The target is a DUF6894 domain-containing protein from an unclassified Bradyrhizobium.

Target sequence: MPRYYFDVREAGSLAVDEEGIELLDIEAAQEAAARSLVDMARDALRRNSGDSTPHNLAIEVRDVAGPLLQAKFTVAADRPIR

Starting antibody Fv, numbered sequentially along each chain: VH: QVQLQESGPGLVKPSETLSLTCTVSGGSIRPPLRSWGWIRQPPGKGLEWIGSILSSGSANYNPSLKSRVTISVDTSKNQFSLKMNSMTAADTAVYYCARGGGYLISASDYGKPASLDYWGQGTLVTVSS VL: QSALTQPPSVSGAPGQRVAISCTGSSANIGAGYSVHWYQQLPRTAPKLLIYGNSRRASGVPDRFSGSQSGTSASLVITGLQPEDEADYFCQSYDSSLSAAVFGTGTKVTVL

Computed backbone of the complex, before any changes:
């Protein structure tokens, strides 16, 4: 099975995935990245409740040959503007 | 080399809350798709999965324990934790933390418990008055 | 009732072959969820032995092998050694429980 690496970019900071994970194919990797991003956005929204600052998230997927795809999301939890 | 170490009290009174922390070293808890789990083993008995959590905050729990268990992750400390309410003598066990392995067949396995490739040494928790 | 059932014990002489069954159902092994195996030496934490039905973890000798068929799985130890005396657990995912499930455990005794 191919090994894919899921680097996380949050507010310009990059967490490198040095170990990776075995997945069936690129379509599985794309779906896993999308599901991870949704979970991470949900968690970021809960932590930033009451904070109107946008929260940018990206998952950058690569294999041993290099970059493959990127999933991006902007999360903001705004309070009503008066 | 990833290493996991449980910490917390070895003795808990009945009806009180157990709180355990697992500290991860030699690797990061932050990459997605890996799960971080708690397993327990009553003395002389088999293994029981308590639950697991992804670094994203998505948690999955054993239904028989779900009403009284919370697992959380703190990526800034490279730790994850277990809280279990309403402890009884039946909860006396060795508690292990473990990491879910890097093997998934499909994206439908996302968030489901995987093979456990690294384990802590375990900590005995006795529930006694 | 445990979702994954193993024989309580098996035994063999050094050099012999032993097999440990892990009997599941259509909700776990029969649904296509992989089986993993753990060795637990006395007074130690479990150690991953086999994952993804048949893949050996790093450092595991090739005398350990795993297989899956239908709703069941099997761990086979050939060339049995005294240090193989331990408890062995299978593990899978059960869709009806939405949970990881461990087998009942098998004690391997080396005669």
């Amino acid at each position: 099975m191919p090994r894919y690496y899921f680097d996380v970019r949050e507010a310009g900071s990059l967490a490198v995935d040095e170990e990776g994970i075995e997945l069936l194919d690129i379509e599985a990797a794309q779906e896993a990245a999308a599901r991870s991003l949704v979970d991470m956005a949900r968690d970021a929204l809960r932590r930033n409740s009451g904070d109107s600052t946008p929260h940018n998230l990206a998952i950058e997927v690569r294999d041993v040959a290099g970059p493959l795809l990127q999933a991006k999301f902007t999360v903001a939890a705004d309070r009503p503007i008066r | 080399q990833v290493q996991l170490q449980e910490s917390g009290p070895g003795l808990v009174k009945p009806s009180e809350t157990l709180s355990l922390t697992c500290t991860v070293s030699g690797g990061s808890i932050r990459p997605p798709l890996r799960s971080w789990g708690w397993i327990r083993q009553p003395p002389g008995k088999g293994l029981e999965w308590i639950g697991s959590i992804l670094s994203s905050g998505s948690a999955n729990y054993n239904p028989s324990l779900k009403s009284r268990v919370t697992i959380s992750v703190d990526t800034s400390k490279n730790q994850f934790s277990l809280k279990m309410n309403s402890m009884t003598a039946a909860d006396t066990a060795v508690y292990y933390c473990a990491r879910g392995g890097g093997y998934l067949i499909s994206a439908s396995d996302y968030g489901k418990p995987a093979s456990l490739d690294y384990w802590g040494q375990g900590t005995l928790v006795t529930v006694s008055s | 009732q445990s979702a994954l059932t193993q024989p309580p014990s098996v035994s063999g002489a050094p050099g012999q072959r032993v097999a440990i069954s892990c009997t599941g159902s259509s909700a776990n092994i029969g649904a296509g969820y992989s089986v993993h195996w753990y060795q637990q030496l006395p007074r130690t934490a479990p150690k991953l032995l086999i994952y993804g039905n048949s893949r050996r973890a790093s450092g595991v000798p090739d005398r350990f092998s795993g297989s899956q068929s239908g709703t069941s799985a099997s761990l086979v130890i050939t060339g049995l050694q005294p240090e193989d005396e331990a408890d062995y657990f299978c593990q899978s995912y059960d869709s009806s429980l939405s949970a990881a499930v461990f087998g009942t455990g098998t004690k391997v005794t080396v005669l």

All structures and binding effects described here are computed predictions, and none has been measured.

## Round 1

The first replacement is heavy-chain p.Ala107Ser in CDR-H3, where alanine rests against target Glu31. The modelled interface is essentially unchanged, so the starting design stays. Serine makes no lasting target contact, which suggests that touching Glu31 contributes little.

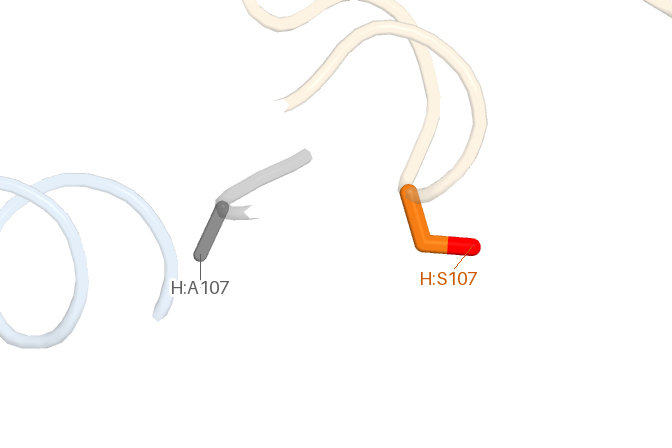
Heavy-chain p.Ala107Ser is shown with the old side chain gray and the new one orange; target residues, blue in these close-ups, are too distant to appear. Each close-up shows one of several predicted models, with close polar atoms joined by dashes; some don't hold up in repeat predictions, and the text doesn't count them.

## Round 2

Heavy-chain p.Pro32Ser comes with p.Gly111Pro. Pro32, in CDR-H1, lies against target Phe6 and Val8, while Gly111, in CDR-H3, has no stable contact. By the model, this variant is less likely to bind. It cannot be placed reliably, and either moving a rigid proline out of one loop or putting one into the other could be responsible.

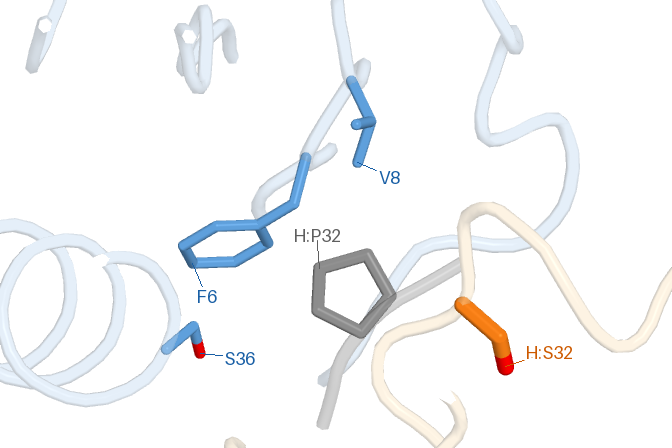
Heavy-chain p.Pro32Ser is overlaid on the earlier pose, with target Phe6, Val8 and Ser36.

## Round 3

Heavy-chain p.Leu104Pro replaces a CDR-H3 leucine that contacts target Ile21 and Leu23 and forms a backbone-to-backbone hydrogen bond with Glu22. Predicted binding holds about level, and the replacement is not kept. Proline retains only Leu23, but heavy-chain Arg34 now leans on target Ile21, perhaps compensating.

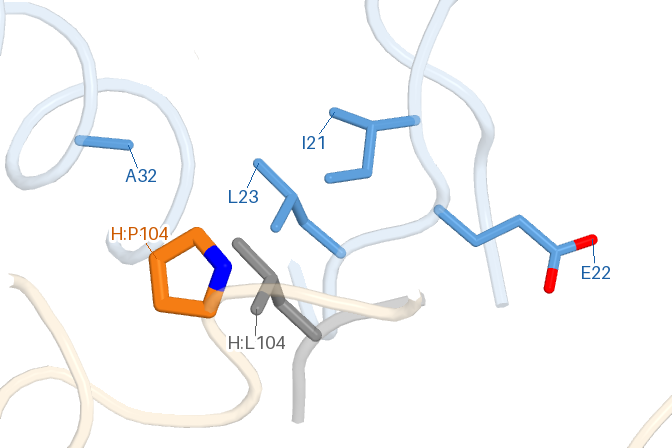
Heavy-chain p.Leu104Pro appears with target Ile21, Glu22, Leu23 and Ala32.

## Round 4

Heavy-chain p.Leu33Asn is paired with p.Ser56Lys. Leu33, in CDR-H1, nestles against target Phe6, Ile21 and Ala32; Ser56, in CDR-H2, meets helical target residues Asp39 and Met40. The modelled interface deteriorates sharply, leaving no trustworthy pose. A polar amide probably suits that hydrophobic patch poorly, though the long lysine may also interfere.

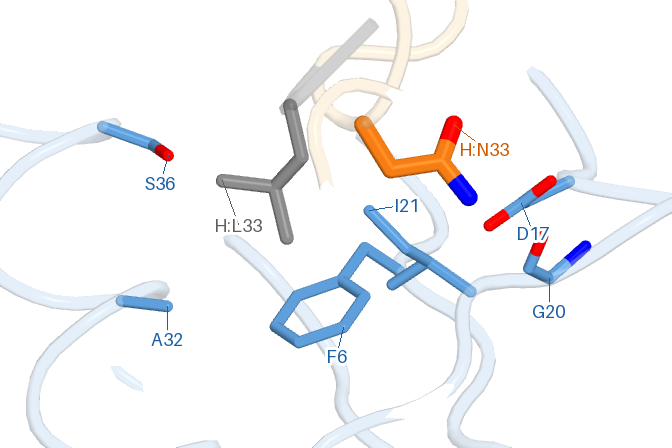
Heavy-chain p.Leu33Asn is overlaid on the earlier pose, near target Phe6, Ile21 and Ala32.

## Round 5

Heavy-chain p.Ser56Ile revisits the serine beside target Asp39 and Met40, while light-chain p.Arg55Lys alters a CDR-L2 residue that grazes target Met1 and Glu22. The model finds this pair less likely to bind, and its placement is uncertain. Isoleucine may be too bulky and nonpolar next to an aspartate, but the light-chain replacement could contribute.

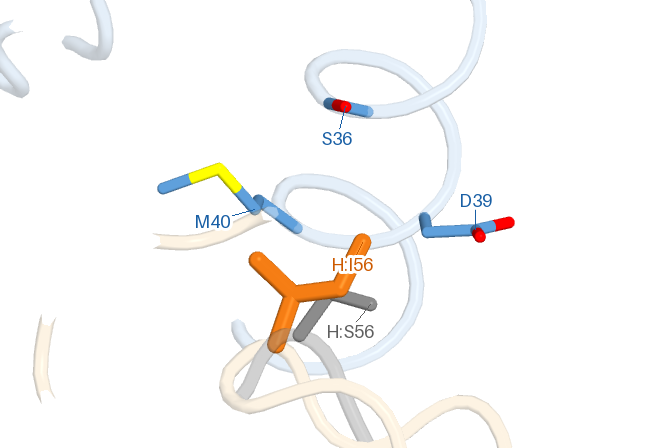
Heavy-chain p.Ser56Ile is overlaid on the earlier pose, beside target Ser36, Asp39 and Met40.

## Round 6

Next come heavy-chain p.Leu33Lys and p.Tyr110Trp. Leu33 covers the target's Phe6 patch, and Tyr110, in CDR-H3, lies along target Arg35 and Ser36 and hydrogen-bonds to Asp39. The result is far less likely to bind, by the model. No dependable pose emerges, but lysine would put a charge among hydrophobic residues, and tryptophan lacks the tyrosine hydroxyl.

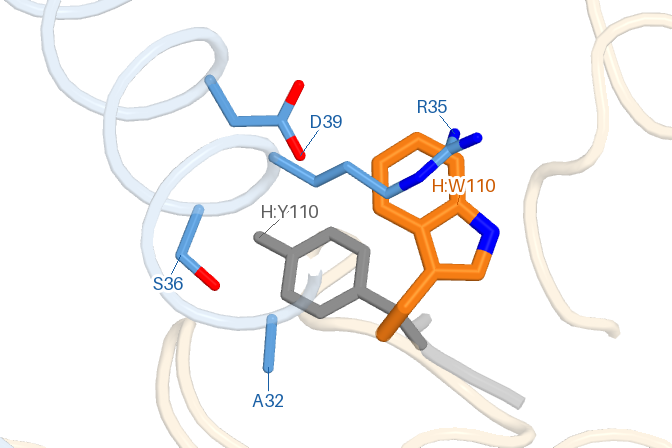
Heavy-chain p.Tyr110Trp appears with target Ala32, Arg35, Ser36 and Asp39.

## Round 7

The same two residues, contacting the target's hydrophobic patch and helix, now undergo heavy-chain p.Leu33Gly and p.Tyr110Met. The modelled interface deteriorates, and the binding geometry is unresolved. Glycine would leave the patch uncovered, while methionine gives up both ring and hydroxyl. Their effects cannot be separated.

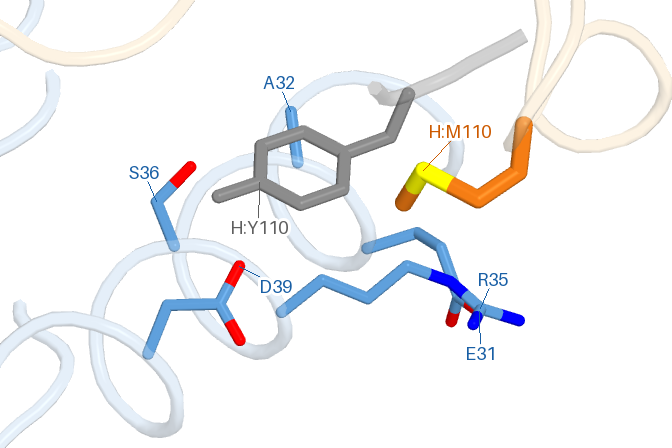
Heavy-chain p.Tyr110Met is shown near target Arg35, Ser36 and Asp39.

## Round 8

Heavy-chain p.Arg30Pro accompanies p.Tyr110Glu. Arg30, in CDR-H1, forms a salt bridge with target Glu10, and Tyr110 bonds to target Asp39. Binding becomes less likely in the model, with no convincing pose. Glutamate might repel Asp39, and proline might distort CDR-H1. The starting design remains the best design so far.

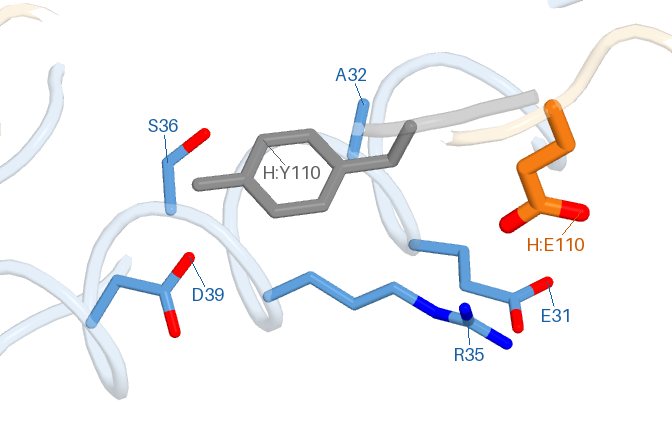
Heavy-chain p.Tyr110Glu is overlaid on the earlier pose, near target Glu31, Arg35 and Asp39.

## Round 9

Heavy-chain p.Arg30Ile is combined with p.Gly57Arg. Arg30 pairs with target Glu10, while Gly57, in CDR-H2, only brushes target Asp43. The modelled interface improves, and both replacements are carried forward.

Ile30 settles against target strand residues Val8 and Ala15. Arg57 forms a salt bridge with target Asp43, despite the nearby positive charge of Arg47. Heavy-chain Pro32 shifts from target Val8 to Met40, heavy-chain Arg34 switches its salt bridge from target Glu19 to Asp17, and heavy-chain Tyr110 loses its hydrogen bond. Hydrophobic packing and the new charge pair plausibly outweigh the losses, though neither replacement is tested alone.

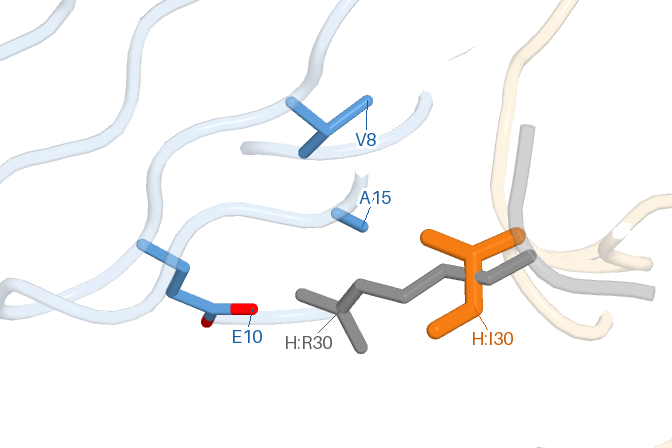
Heavy-chain p.Arg30Ile appears with target Val8, Glu10 and Ala15.

## Round 10

Heavy-chain p.Gly101Ser changes a CDR-H3 glycine that skims target Ile21. By the model, the variant is more likely to bind, and it becomes the best design so far. Serine also only skims Ile21, so contacts do not explain the gain. A less flexible loop is one possibility.

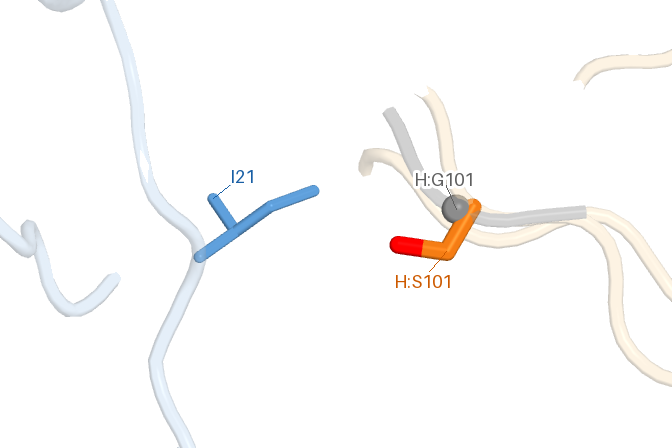
Heavy-chain p.Gly101Ser is shown beside target Ile21.

## Round 11

Heavy-chain p.Ser56Arg and p.Tyr103His replace the serine against target Asp39 and Met40 and a CDR-H3 tyrosine against target Met1. The modelled interface deteriorates, so both are dropped.

Arg56 gains a salt bridge with target Glu10 and contacts Met40 and Asp43, but approaches Arg47. Heavy-chain Arg57 trades target Asp43 for Asp39, heavy-chain Pro32 loses target Met40, and His103 hardly reaches target Met1 or Glu22. The lost packing may cost more than the extra salt bridge provides.

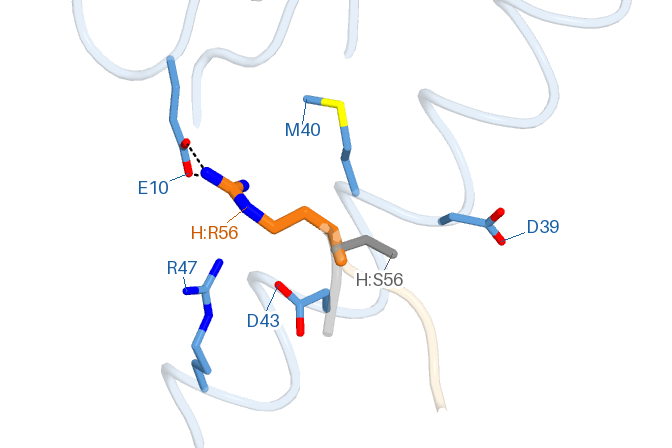
Heavy-chain p.Ser56Arg appears among target Glu10, Asp39, Met40, Asp43 and Arg47.

## Round 12

Heavy-chain p.Ser28Arg alters a CDR-H1 serine with no persistent target contact. The model rates this variant much less likely to bind, and it is discarded. Arginine makes no persistent contact either, so the cause is unclear; it may disturb the loop's shape.

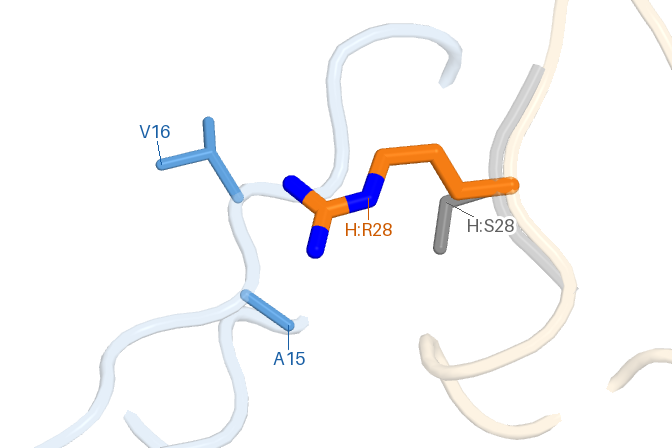
Heavy-chain p.Ser28Arg is shown with target Ala15 and Val16.

## Round 13

Heavy-chain p.Ser56Thr comes with p.Ser101Val. Ser56 sits against target Asp39 and Met40, and Ser101 lightly touches target Ile21. The modelled interface improves, and this becomes the best design so far.

Thr56 hydrogen-bonds to target Asp39 and packs against Asp39, Met40 and Asp43, while Val101 makes firm contact with target Ile21. Both small, branched side chains seem to fill space usefully, although their shares are unknown. The gain comes despite heavy-chain Asp117 now lying near the like-charged target Glu19.

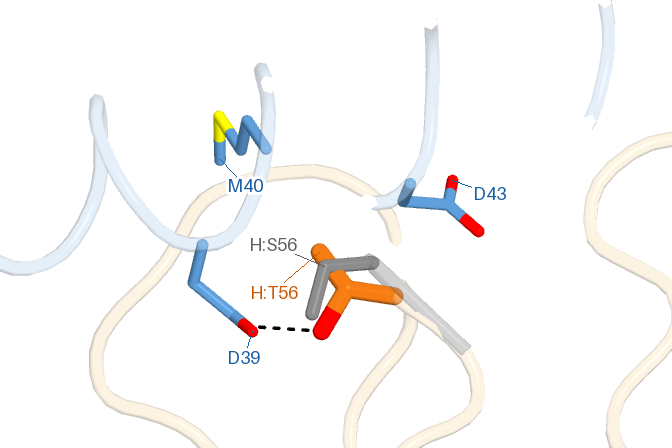
Heavy-chain p.Ser56Thr appears with target Asp39, Met40 and Asp43.

## Round 14

Heavy-chain p.Thr56Tyr replaces the threonine that bonds to target Asp39 and touches Met40 and Asp43. This design is less likely to bind, by the model, so threonine stays. Tyrosine contacts the same three residues but loses the hydrogen bond, suggesting that the hydroxyl needs to sit on a short side chain.

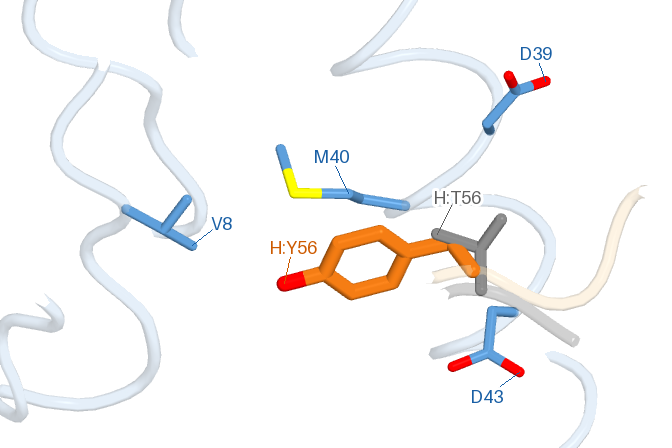
Heavy-chain p.Thr56Tyr appears with target Val8, Asp39, Met40 and Asp43.

## Round 15

Heavy-chain p.Pro32Ser returns, this time with p.Ala107Ser. Pro32 now rests on target Phe6, Ser36 and Met40, while Ala107 has no stable contact. The modelled interface deteriorates badly, and neither is kept.

Ser32 only grazes target Phe6, Val8, Ile21 and Ile59, and Ser107 stays out of steady contact. Heavy-chain Leu33 and Arg34 gain contacts, but Ile30, Thr56 and Arg57 each lose one. Since p.Ala107Ser was neutral in the starting design, losing proline's packing and rigidity is the likelier cause.

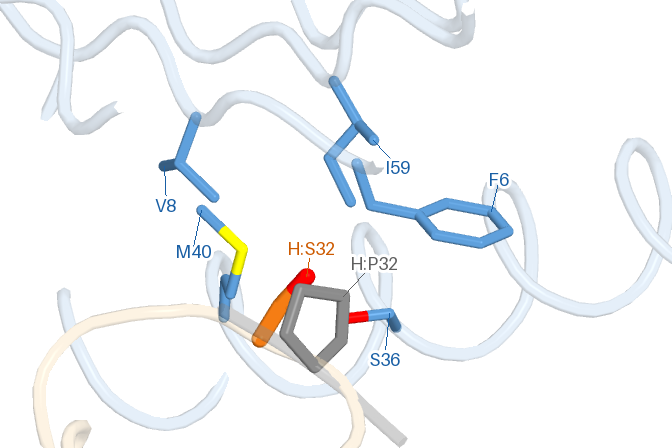
Heavy-chain p.Pro32Ser is shown among target Phe6, Val8, Ser36, Met40 and Ile59.

## Round 16

Heavy-chain p.Thr56Val is paired with p.Tyr103Leu. Thr56 bonds to target Asp39 and contacts Met40 and Asp43; Tyr103 lies on target Met1. The model makes this variant far less likely to bind, and it is set aside.

Leu103 keeps the Met1 contact, but Val56 retains only a faint touch on target Asp43, and heavy-chain Pro32 loses target Met40. Valine resembles threonine without its hydroxyl, so the missing hydrogen bond is a plausible cause, though Leu103 may contribute.

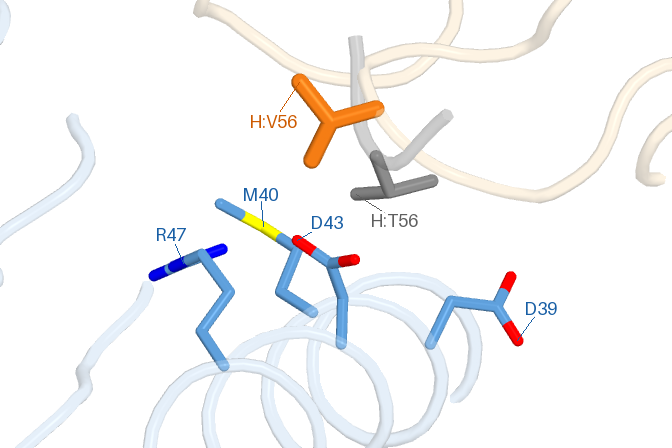
Heavy-chain p.Thr56Val appears with target Asp39, Met40, Asp43 and Arg47.

## What this target wants

The best design overall comes from round 13, carrying heavy-chain p.Arg30Ile, p.Ser56Thr, p.Gly57Arg and p.Gly101Val. Its interface is confidently predicted, and by the model it is far more likely to bind than the starting design.

Final sequence: VH: QVQLQESGPGLVKPSETLSLTCTVSGGSIIPPLRSWGWIRQPPGKGLEWIGSILSTRSANYNPSLKSRVTISVDTSKNQFSLKMNSMTAADTAVYYCARGVGYLISASDYGKPASLDYWGQGTLVTVSS VL: QSALTQPPSVSGAPGQRVAISCTGSSANIGAGYSVHWYQQLPRTAPKLLIYGNSRRASGVPDRFSGSQSGTSASLVITGLQPEDEADYFCQSYDSSLSAAVFGTGTKVTVL

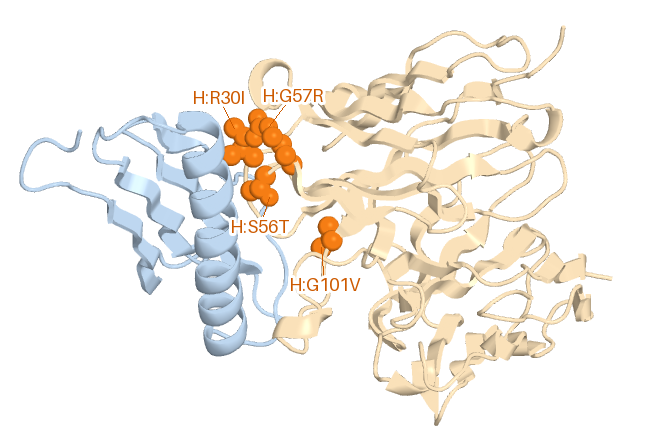
The final complex shows the target in pale blue and the binder in pale orange, with side chains that differ from the start as orange spheres.

The predictions favor nonpolar heavy-chain residues over the target's hydrophobic surface: Ile30 on Val8 and Ala15, Pro32 on Phe6 and Met40, Leu33 on Phe6, Ile21, Leu23 and Ala32, and Val101 on Ile21. Heavy-chain Tyr103 and light-chain Arg55 cover target Met1.

Around that core, they favor partners for the target's acidic residues. Heavy-chain position 56 does best with a short hydroxyl-bearing side chain, threonine, facing target Asp39. Heavy-chain Arg34, Arg57 and Arg99 pair with target Asp17, Asp43 and Glu19, respectively, while heavy-chain Tyr118 and light-chain Tyr51 hydrogen-bond to target Glu19 and Glu22.

On the heavy chain, the predictions argue against arginine at 28 and bulky or hydroxyl-free residues at 56. Replacing Pro32, Leu33, Tyr103 or Tyr110 also looks risky, although that evidence comes entirely from paired replacements.